# Swapping side chains on a minibinder for a heavy metal sensor kinase

The starting design is an 87-residue minibinder that lays two helices against a mostly helical face of a heavy metal sensor signal transduction histidine kinase from Thermodesulfovibrio. All structures here are computer models, and every binding effect is predicted from them rather than measured.

Target sequence: MKKLIIKWQRLVQNNTTCPRCADTGLEIEKAYIKLKESLKHFNIEVLLEKHELTETEFNKNPLISNLILINDKPLEAWISAETGQSKCCSVCGDEECRTIQFRGNIYEAIPENLIIKASLIAASELIPIDKKSSILTIKNFK

Starting binder: GKKPTKEEIEKAELAKKALLELANVALDISPEEFMKIFRFYFFALKGIENSKDEKKLEKYKELFEEFRKNGGDADDYFEKYLKIKES

Structure prediction before any mutation:
């Protein structure tokens, strides 16, 4: 069974996170439930991993917070979006926090349908194509 | 080890194409409408993948192709799916 691993990382302080991350957390749970039920019929197991960043990790690069990785690749890369930044909530102080910029829209909290879009593209790469592709891959390997 | 059958290859290619079709519309319509289409796609593909009844299999394929070509009300198509399942 192939695996689609959705990893979400964010700064957590005193068992809380900033509002944009909290909203993303709700959206990713909804997406996870739907993806898990749907993709099992394509022989794809969906796993959700939540990683709490340390203050040290966050201070090195605040933009790694509220980051979604699907099979180790950022969500933005799956959909050809750009990573941006905007003023964060007061909980995160004066740091600017991650945004996703896609087709002229700016997303501070990552909505369920964007997560599903990226995940479906990633899942399509897990479905076997044909035997001719396998043969060509062997010949062209370097 | 065995080689995949022609039918298995066709089902896999349909599934891959369907996942990309869903991904392409995910942000072009309301989230509520997208989730209705997502549900119909999911159940139609499940019927095609799992059905051992050749008559039901053909009905699932026809229903799915009809929706993919023409569009329509995703809730109505889900009800049509349920009628095939129960037949």
């Amino acid at each position: 069974m192939k695996k689609l691993i959705i990893k979400w990382q964010r700064l957590v302080q005193n068992n809380t996170t900033c509002p944009r991350c909290a909203d993303t957390g709700l959206e990713i749970e909804k997406a996870y439930i739907k993806l898990k039920e749907s993709l099992k019929h394509f022989n794809i197991e969906v796993l959700l991993e939540k990683h709490e960043l340390t203050e040290t990790e966050f201070n090195k690069n605040p933009l790694i917070s509220n980051l979604i990785l699907i099979n180790d690749k950022p969500l933005e890369a799956w959909i050809s979006a750009e990573t941006g930044q905007s003023k964060c909530c007061s909980v995160c102080g004066d740091e600017e926090c991650r945004t996703i910029q896609f087709r002229g829209n700016i997303y501070e909290a990552i909505p369920e349908n964007l997560i599903i879009k990226a995940s479906l593209i990633a899942a399509s790469e897990l479905i076997p194509i044909d035997k001719k592709s396998s043969i060509l891959t062997i010949k062209n390997f370097k | 080890g065995k080689k995949p059958t022609k039918e298995e290859i066709e089902k896999a290619e349909l599934a891959k194409k369907a996942l990309l079709e869903l991904a392409n519309v995910a942000l072009d319509i309301s989230p509520e409408e997208f989730m209705k289409i997502f549900r119909f796609y999911f159940f139609a593909l499940k019927g095609i993948e799992n059905s051992k009844d050749e008559k039901k299999l053909e009905k699932y394929k026809e229903l799915f192709e009809e929706f993919r070509k023409n569009g329509g009300d995703a809730d109505d198509y889900f009800e049509k799916y349920l009628k095939i399942k129960e037949s």

The binder's first helix runs along the target from Asn113 to Ile127, while its second covers the target's Lys34, Ser38, His41 and Phe42. Each variant is built from, and compared with, the best design so far, called the parent.

## Leu27 to valine

What does valine in place of the binder's Leu27 do? Predicted affinity rises sharply. Leucine, on the first helix, touches the target's Phe102, Asn113, Leu114 and Lys117, while valine keeps only Lys117. The binder shifts, gaining hydrogen bonds from its Asn24 to Lys117 and from its Ile29 backbone to Asn113. The shorter side chain may allow better seating. This variant becomes the parent.

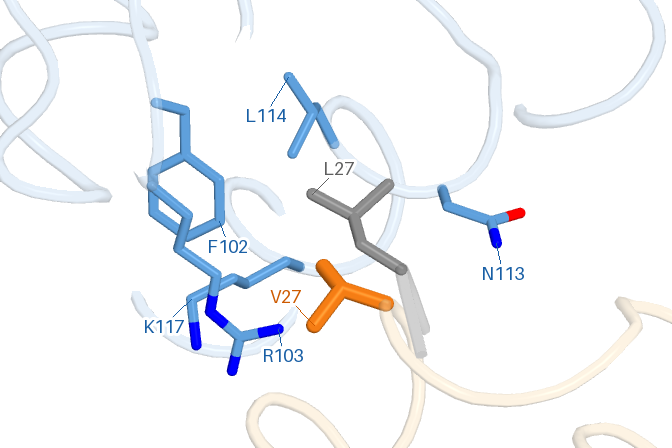
Valine (orange) replaces binder Leu27 (gray) near the target's Phe102, Asn113, Leu114 and Lys117 (blue). Only one of the repeated predictions is pictured each time, with dashes for its possible hydrogen bonds; the description keeps to bonds found in a majority of the models.

## Ala23 to valine

How does valine in place of the binder's Ala23 fare? Predicted affinity falls. Alanine nestles against the target's Lys117, Leu120 and Ile121. Valine loses Ile121, the binder moves, and its Lys16 gives up a hydrogen bond to the target's Ser124 backbone. The spot seems too tight for branching.

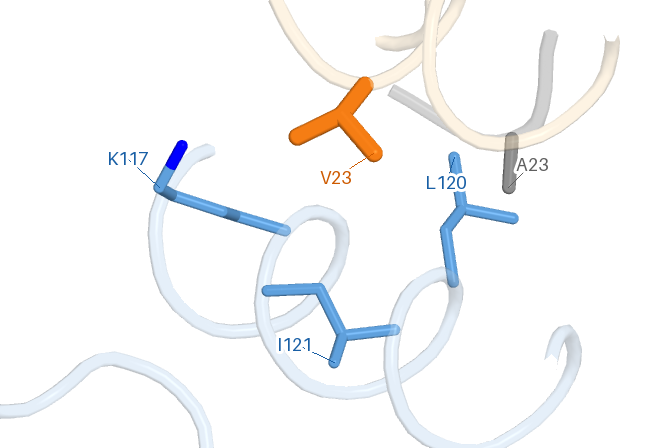
Valine replaces Ala23 near target Lys117, Leu120 and Ile121, with the old binder overlaid on the new pose.

## Ala26 to tryptophan

And tryptophan in place of the binder's Ala26? The predicted effect is strongly negative. Alanine's backbone hydrogen-bonds to the target's Asn113, whereas the variant finds no reliable placement. The rigid double ring may be hard to accommodate.

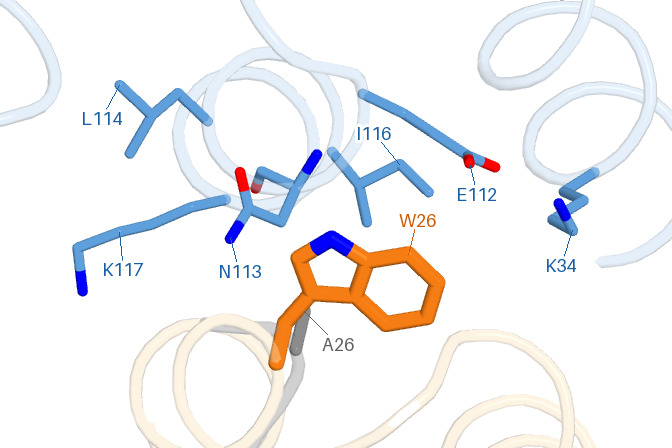
Tryptophan replaces Ala26 near target Asn113, Ile116 and Lys117.

## Ala26 to leucine, Phe42 to tyrosine

What about leucine in place of the binder's Ala26, with tyrosine for its Phe42? The pair comes out far behind in the prediction. Leucine trades the backbone bond for packing against the target's Asn113, Ile116 and Lys117, and binder Asn24 loses its hydrogen bond. Tyrosine, on the second helix, still rests on the target's His41. Leucine might act as a wedge, but neither swap is tested alone.

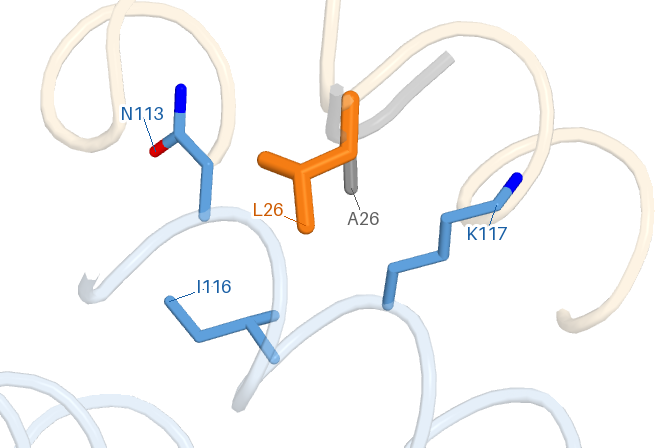
Leucine replaces Ala26 beside target Asn113, Ile116 and Lys117.

## Leu20 to serine, Phe38 to valine

What happens with serine in place of the binder's Leu20 and valine in place of its Phe38? Predicted affinity is lower. Leucine covers the target's Ile121 and Ser124, while serine only grazes Ser124. Valine keeps phenylalanine's contact with target Ser38 but loses target Phe42. Both helices shed hydrophobic packing, so either could be responsible.

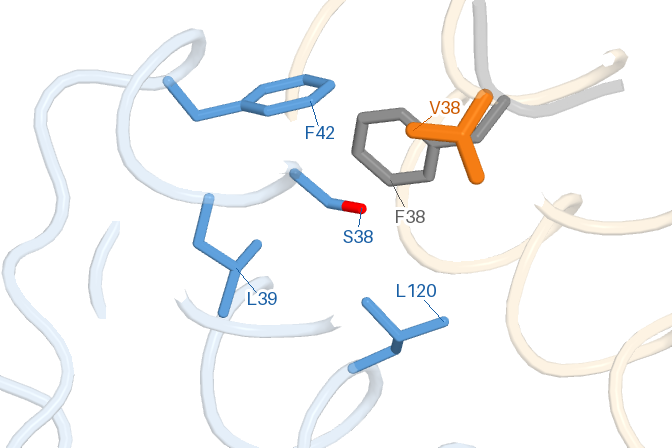
Valine replaces Phe38 near target Ser38, Leu39, Phe42 and Leu120.

## Leu20 to phenylalanine, Asp28 to tryptophan

How about phenylalanine in place of the binder's Leu20, plus tryptophan for its Asp28? Predicted affinity falls steeply. The pose moves, and phenylalanine keeps the target's Ile121 but loses Ser124. Uncharged tryptophan cannot reproduce aspartate's salt bridge to target Arg103. That loss is a plausible cause, though added bulk may also matter.

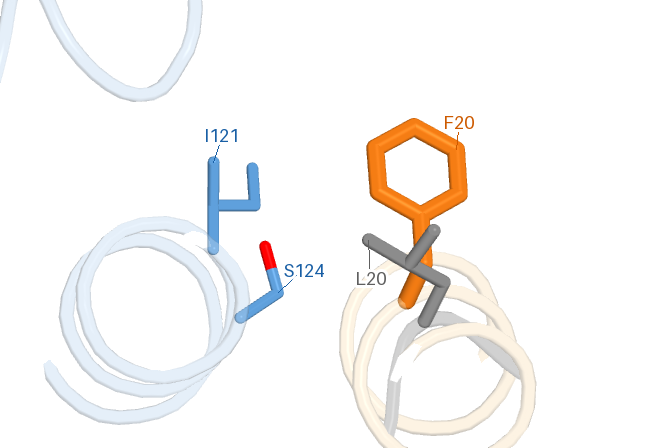
Phenylalanine replaces Leu20 near target Ile121 and Ser124.

## Phe34 to isoleucine

What does isoleucine in place of the binder's Phe34 bring? The predicted effect is negative. The ring reaches from the second helix to the target's Ile116 and Leu120, but isoleucine meets only Ile116, and binder Asn24 loses its hydrogen bond. Shape may matter more here than hydrophobicity alone.

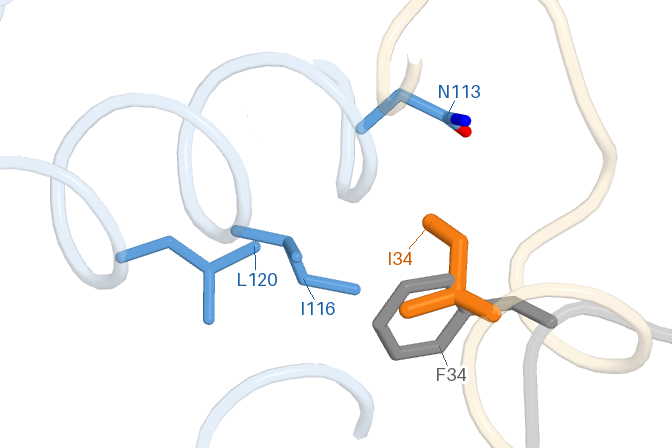
Isoleucine replaces Phe34 near target Asn113, Ile116 and Leu120.

## Leu19 to tyrosine

And tyrosine in place of the binder's Leu19? Predicted affinity holds about level. Leucine touches the target's Phe42, Ala123, Ser124 and Ile127. In a different pose, tyrosine keeps Phe42 and hydrogen-bonds to target Ser38, perhaps offsetting the lost packing. The parent stays.

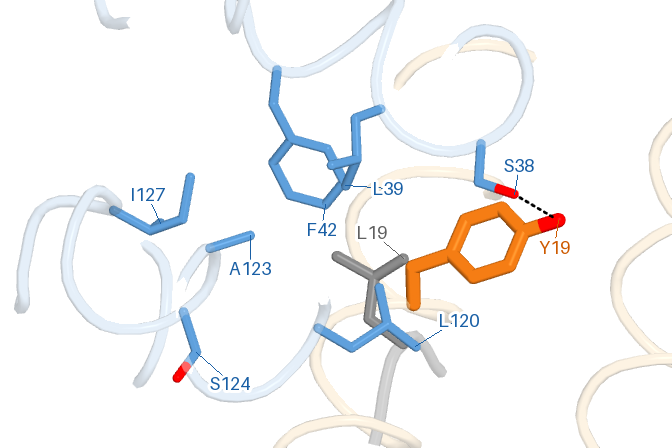
Tyrosine replaces Leu19 near target Ser38, Phe42, Ala123, Ser124 and Ile127.

## Leu20 to valine

How does valine in place of the binder's Leu20 compare? The predicted effect is roughly neutral. Valine loses the target's Ile121 and only brushes Ser124, suggesting that leucine's full reach is dispensable. The swap is not kept.

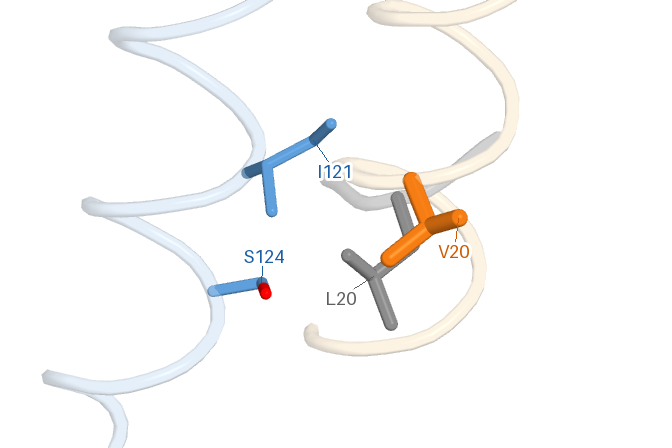
Valine replaces Leu20 near target Ile121 and Ser124.

## Leu19 to isoleucine, Phe38 to leucine

What follows from isoleucine in place of the binder's Leu19 and leucine in place of its Phe38? This variant comes out behind in the prediction. Isoleucine exchanges the target's Ala123 for Leu120, leucine misses target Phe42, and the pose shifts. Both variants lacking the binder's ring at 38 lose ground, hinting at its value, although each carries a second swap.

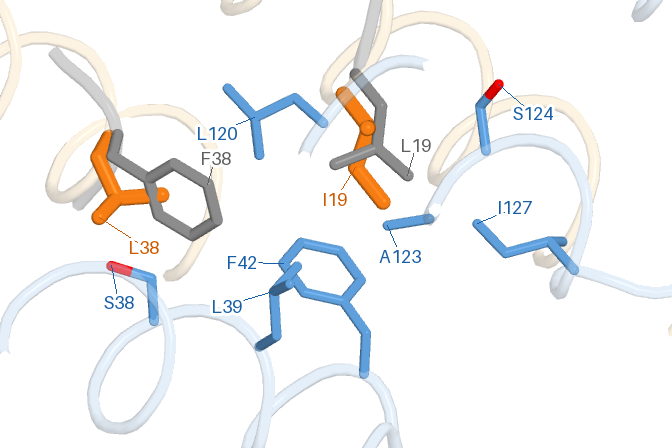
Isoleucine and leucine replace Leu19 and Phe38 near target Ser38, Phe42, Leu120 and Ile127.

## Ala26 to arginine

What about arginine in place of the binder's Ala26? Predicted affinity barely moves, and the parent stays. The pose shifts, the backbone bond to target Asn113 goes, and arginine finds no lasting partner. Size alone therefore cannot explain this position: a flexible, charged chain can probably escape into water more easily than a hydrophobic one.

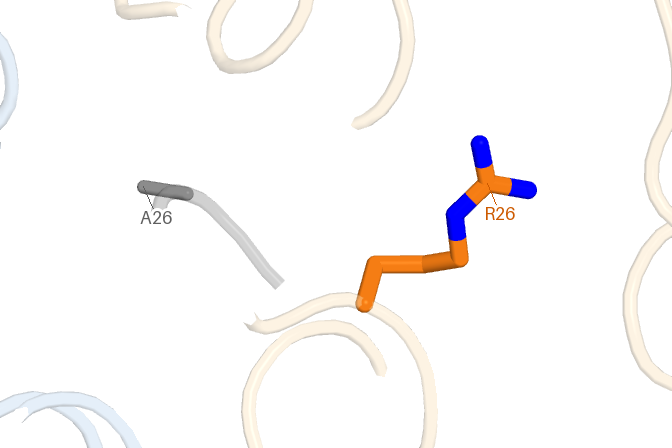
Arginine replaces Ala26, with the old binder overlaid on the new pose and no target residue close enough to draw.

## Ala15 to valine, Phe42 to arginine

What comes of valine in place of the binder's Ala15 and arginine in place of its Phe42? Predicted affinity is higher. Alanine scarcely reaches the target's Phe42, whereas valine packs against it and Ile127. Arginine preserves the contact with target His41, adds a hydrogen bond to it, and also lies against target Phe42. Either swap could supply the gain, and both pass into the new parent.

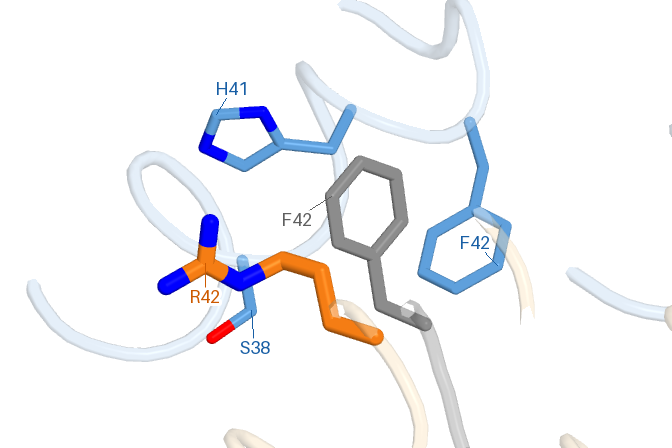
Arginine replaces binder Phe42 near target Ser38, His41 and Phe42.

## Lys3 to phenylalanine, Glu13 to glutamine

How do phenylalanine in place of the binder's Lys3 and glutamine in place of its Glu13 fare? They draw level with the parent in the prediction. The loop residue at 3 leaves the target's Phe141 and just skims Lys132, while glutamine firms up a faint contact with target Ile129. These edge contacts may matter little, and neither swap is kept.

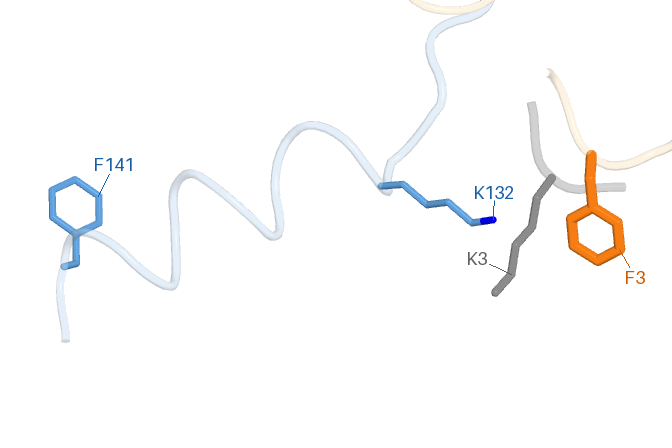
Phenylalanine replaces Lys3 near target Lys132 and Phe141.

## Leu22 to arginine, Leu45 to isoleucine

And arginine in place of the binder's Leu22, with isoleucine for its Leu45? Predicted affinity is far lower. In the parent, Leu22 grazes the target's Leu120 and Leu45 rests on target Phe42. The variant has no dependable pose, so contacts cannot identify the cause, though a charge in hydrophobic surroundings is one possibility.

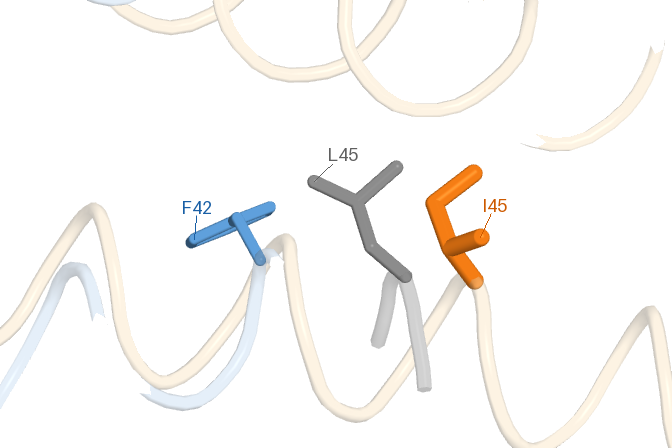
Isoleucine replaces Leu45 near target Phe42, with the variant overlaid on the parent's pose.

## Asn24 to aspartate, Phe34 to histidine

What about aspartate in place of the binder's Asn24 and histidine in place of its Phe34? Predicted affinity is essentially unchanged. Aspartate turns the hydrogen bond with target Lys117 into a salt bridge, while histidine loosens the packing on target Ile116 and Leu120. A gain and a loss may cancel, and the parent stays.

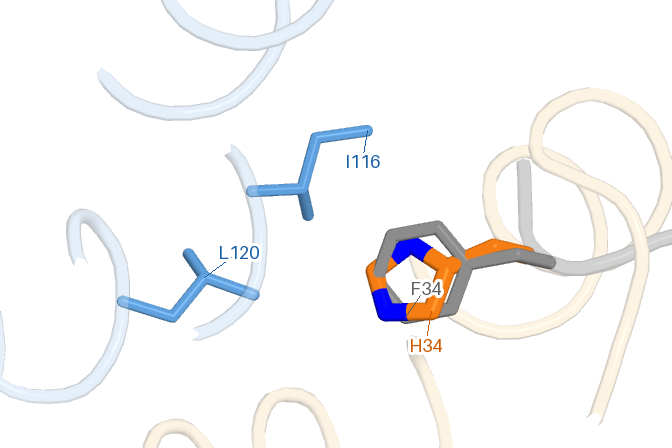
Histidine replaces Phe34 near target Ile116 and Leu120.

## Met35 to phenylalanine

What does phenylalanine in place of the binder's Met35 do? The predicted effect is negligible. The ring keeps methionine's contact with the target's Lys34 and adds Leu35 and Ile116. The extra contacts leave the tie unexplained, and the swap is not kept.

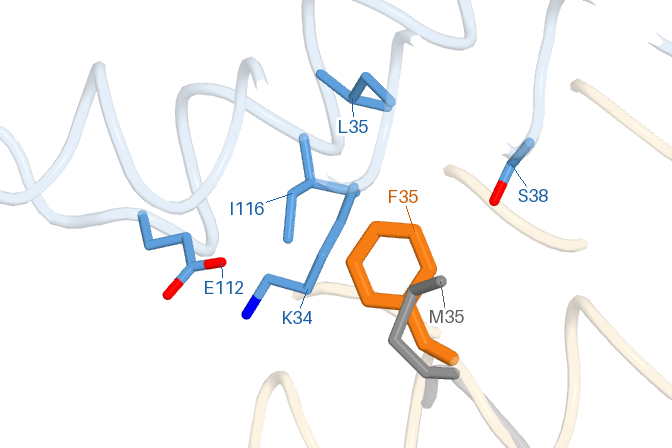
Phenylalanine replaces Met35 near target Lys34, Leu35 and Ile116.

## What this target wants

The best design carries Val15, Val27 and Arg42. It comes out far ahead of the start in the prediction, with a confidently modelled interface.

Final binder: GKKPTKEEIEKAELVKKALLELANVAVDISPEEFMKIFRFYRFALKGIENSKDEKKLEKYKELFEEFRKNGGDADDYFEKYLKIKES

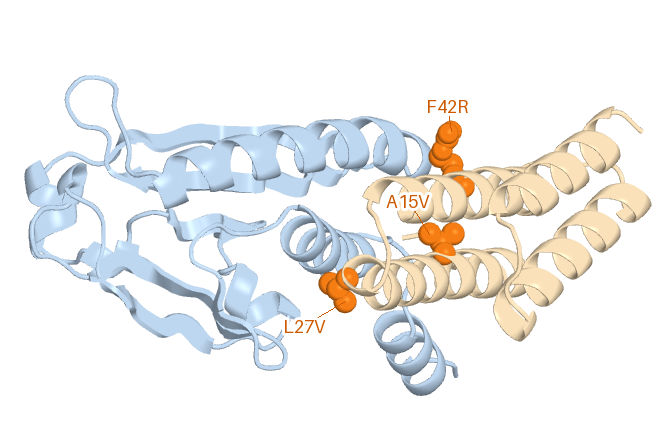
The final complex shows the target in pale blue, the binder in pale orange and the changed side chains as orange spheres.

The predictions favor compact side chains facing the target's Lys117: alanine at binder position 23 and, most clearly, valine at 27. They favor a hydrophobic center, with the binder's Val15, Leu19, Phe34, Phe38 and Leu45 covering the target's Phe42, Ile116, Leu120 and Ile127. Polar partners complete the modelled interface, pairing binder Asn24, Asp28 and Arg42 with target Lys117, Arg103 and His41, respectively, though support for Val15 and Arg42 is joint.

The predictions argue against valine at binder position 23, tryptophan at 26 and isoleucine at 34. Paired swaps also suggest caution about leucine at 26, shrinking Phe38, removing Asp28's charge or disturbing Leu22 and Leu45. On this surface, fit appears to count for more than added contact.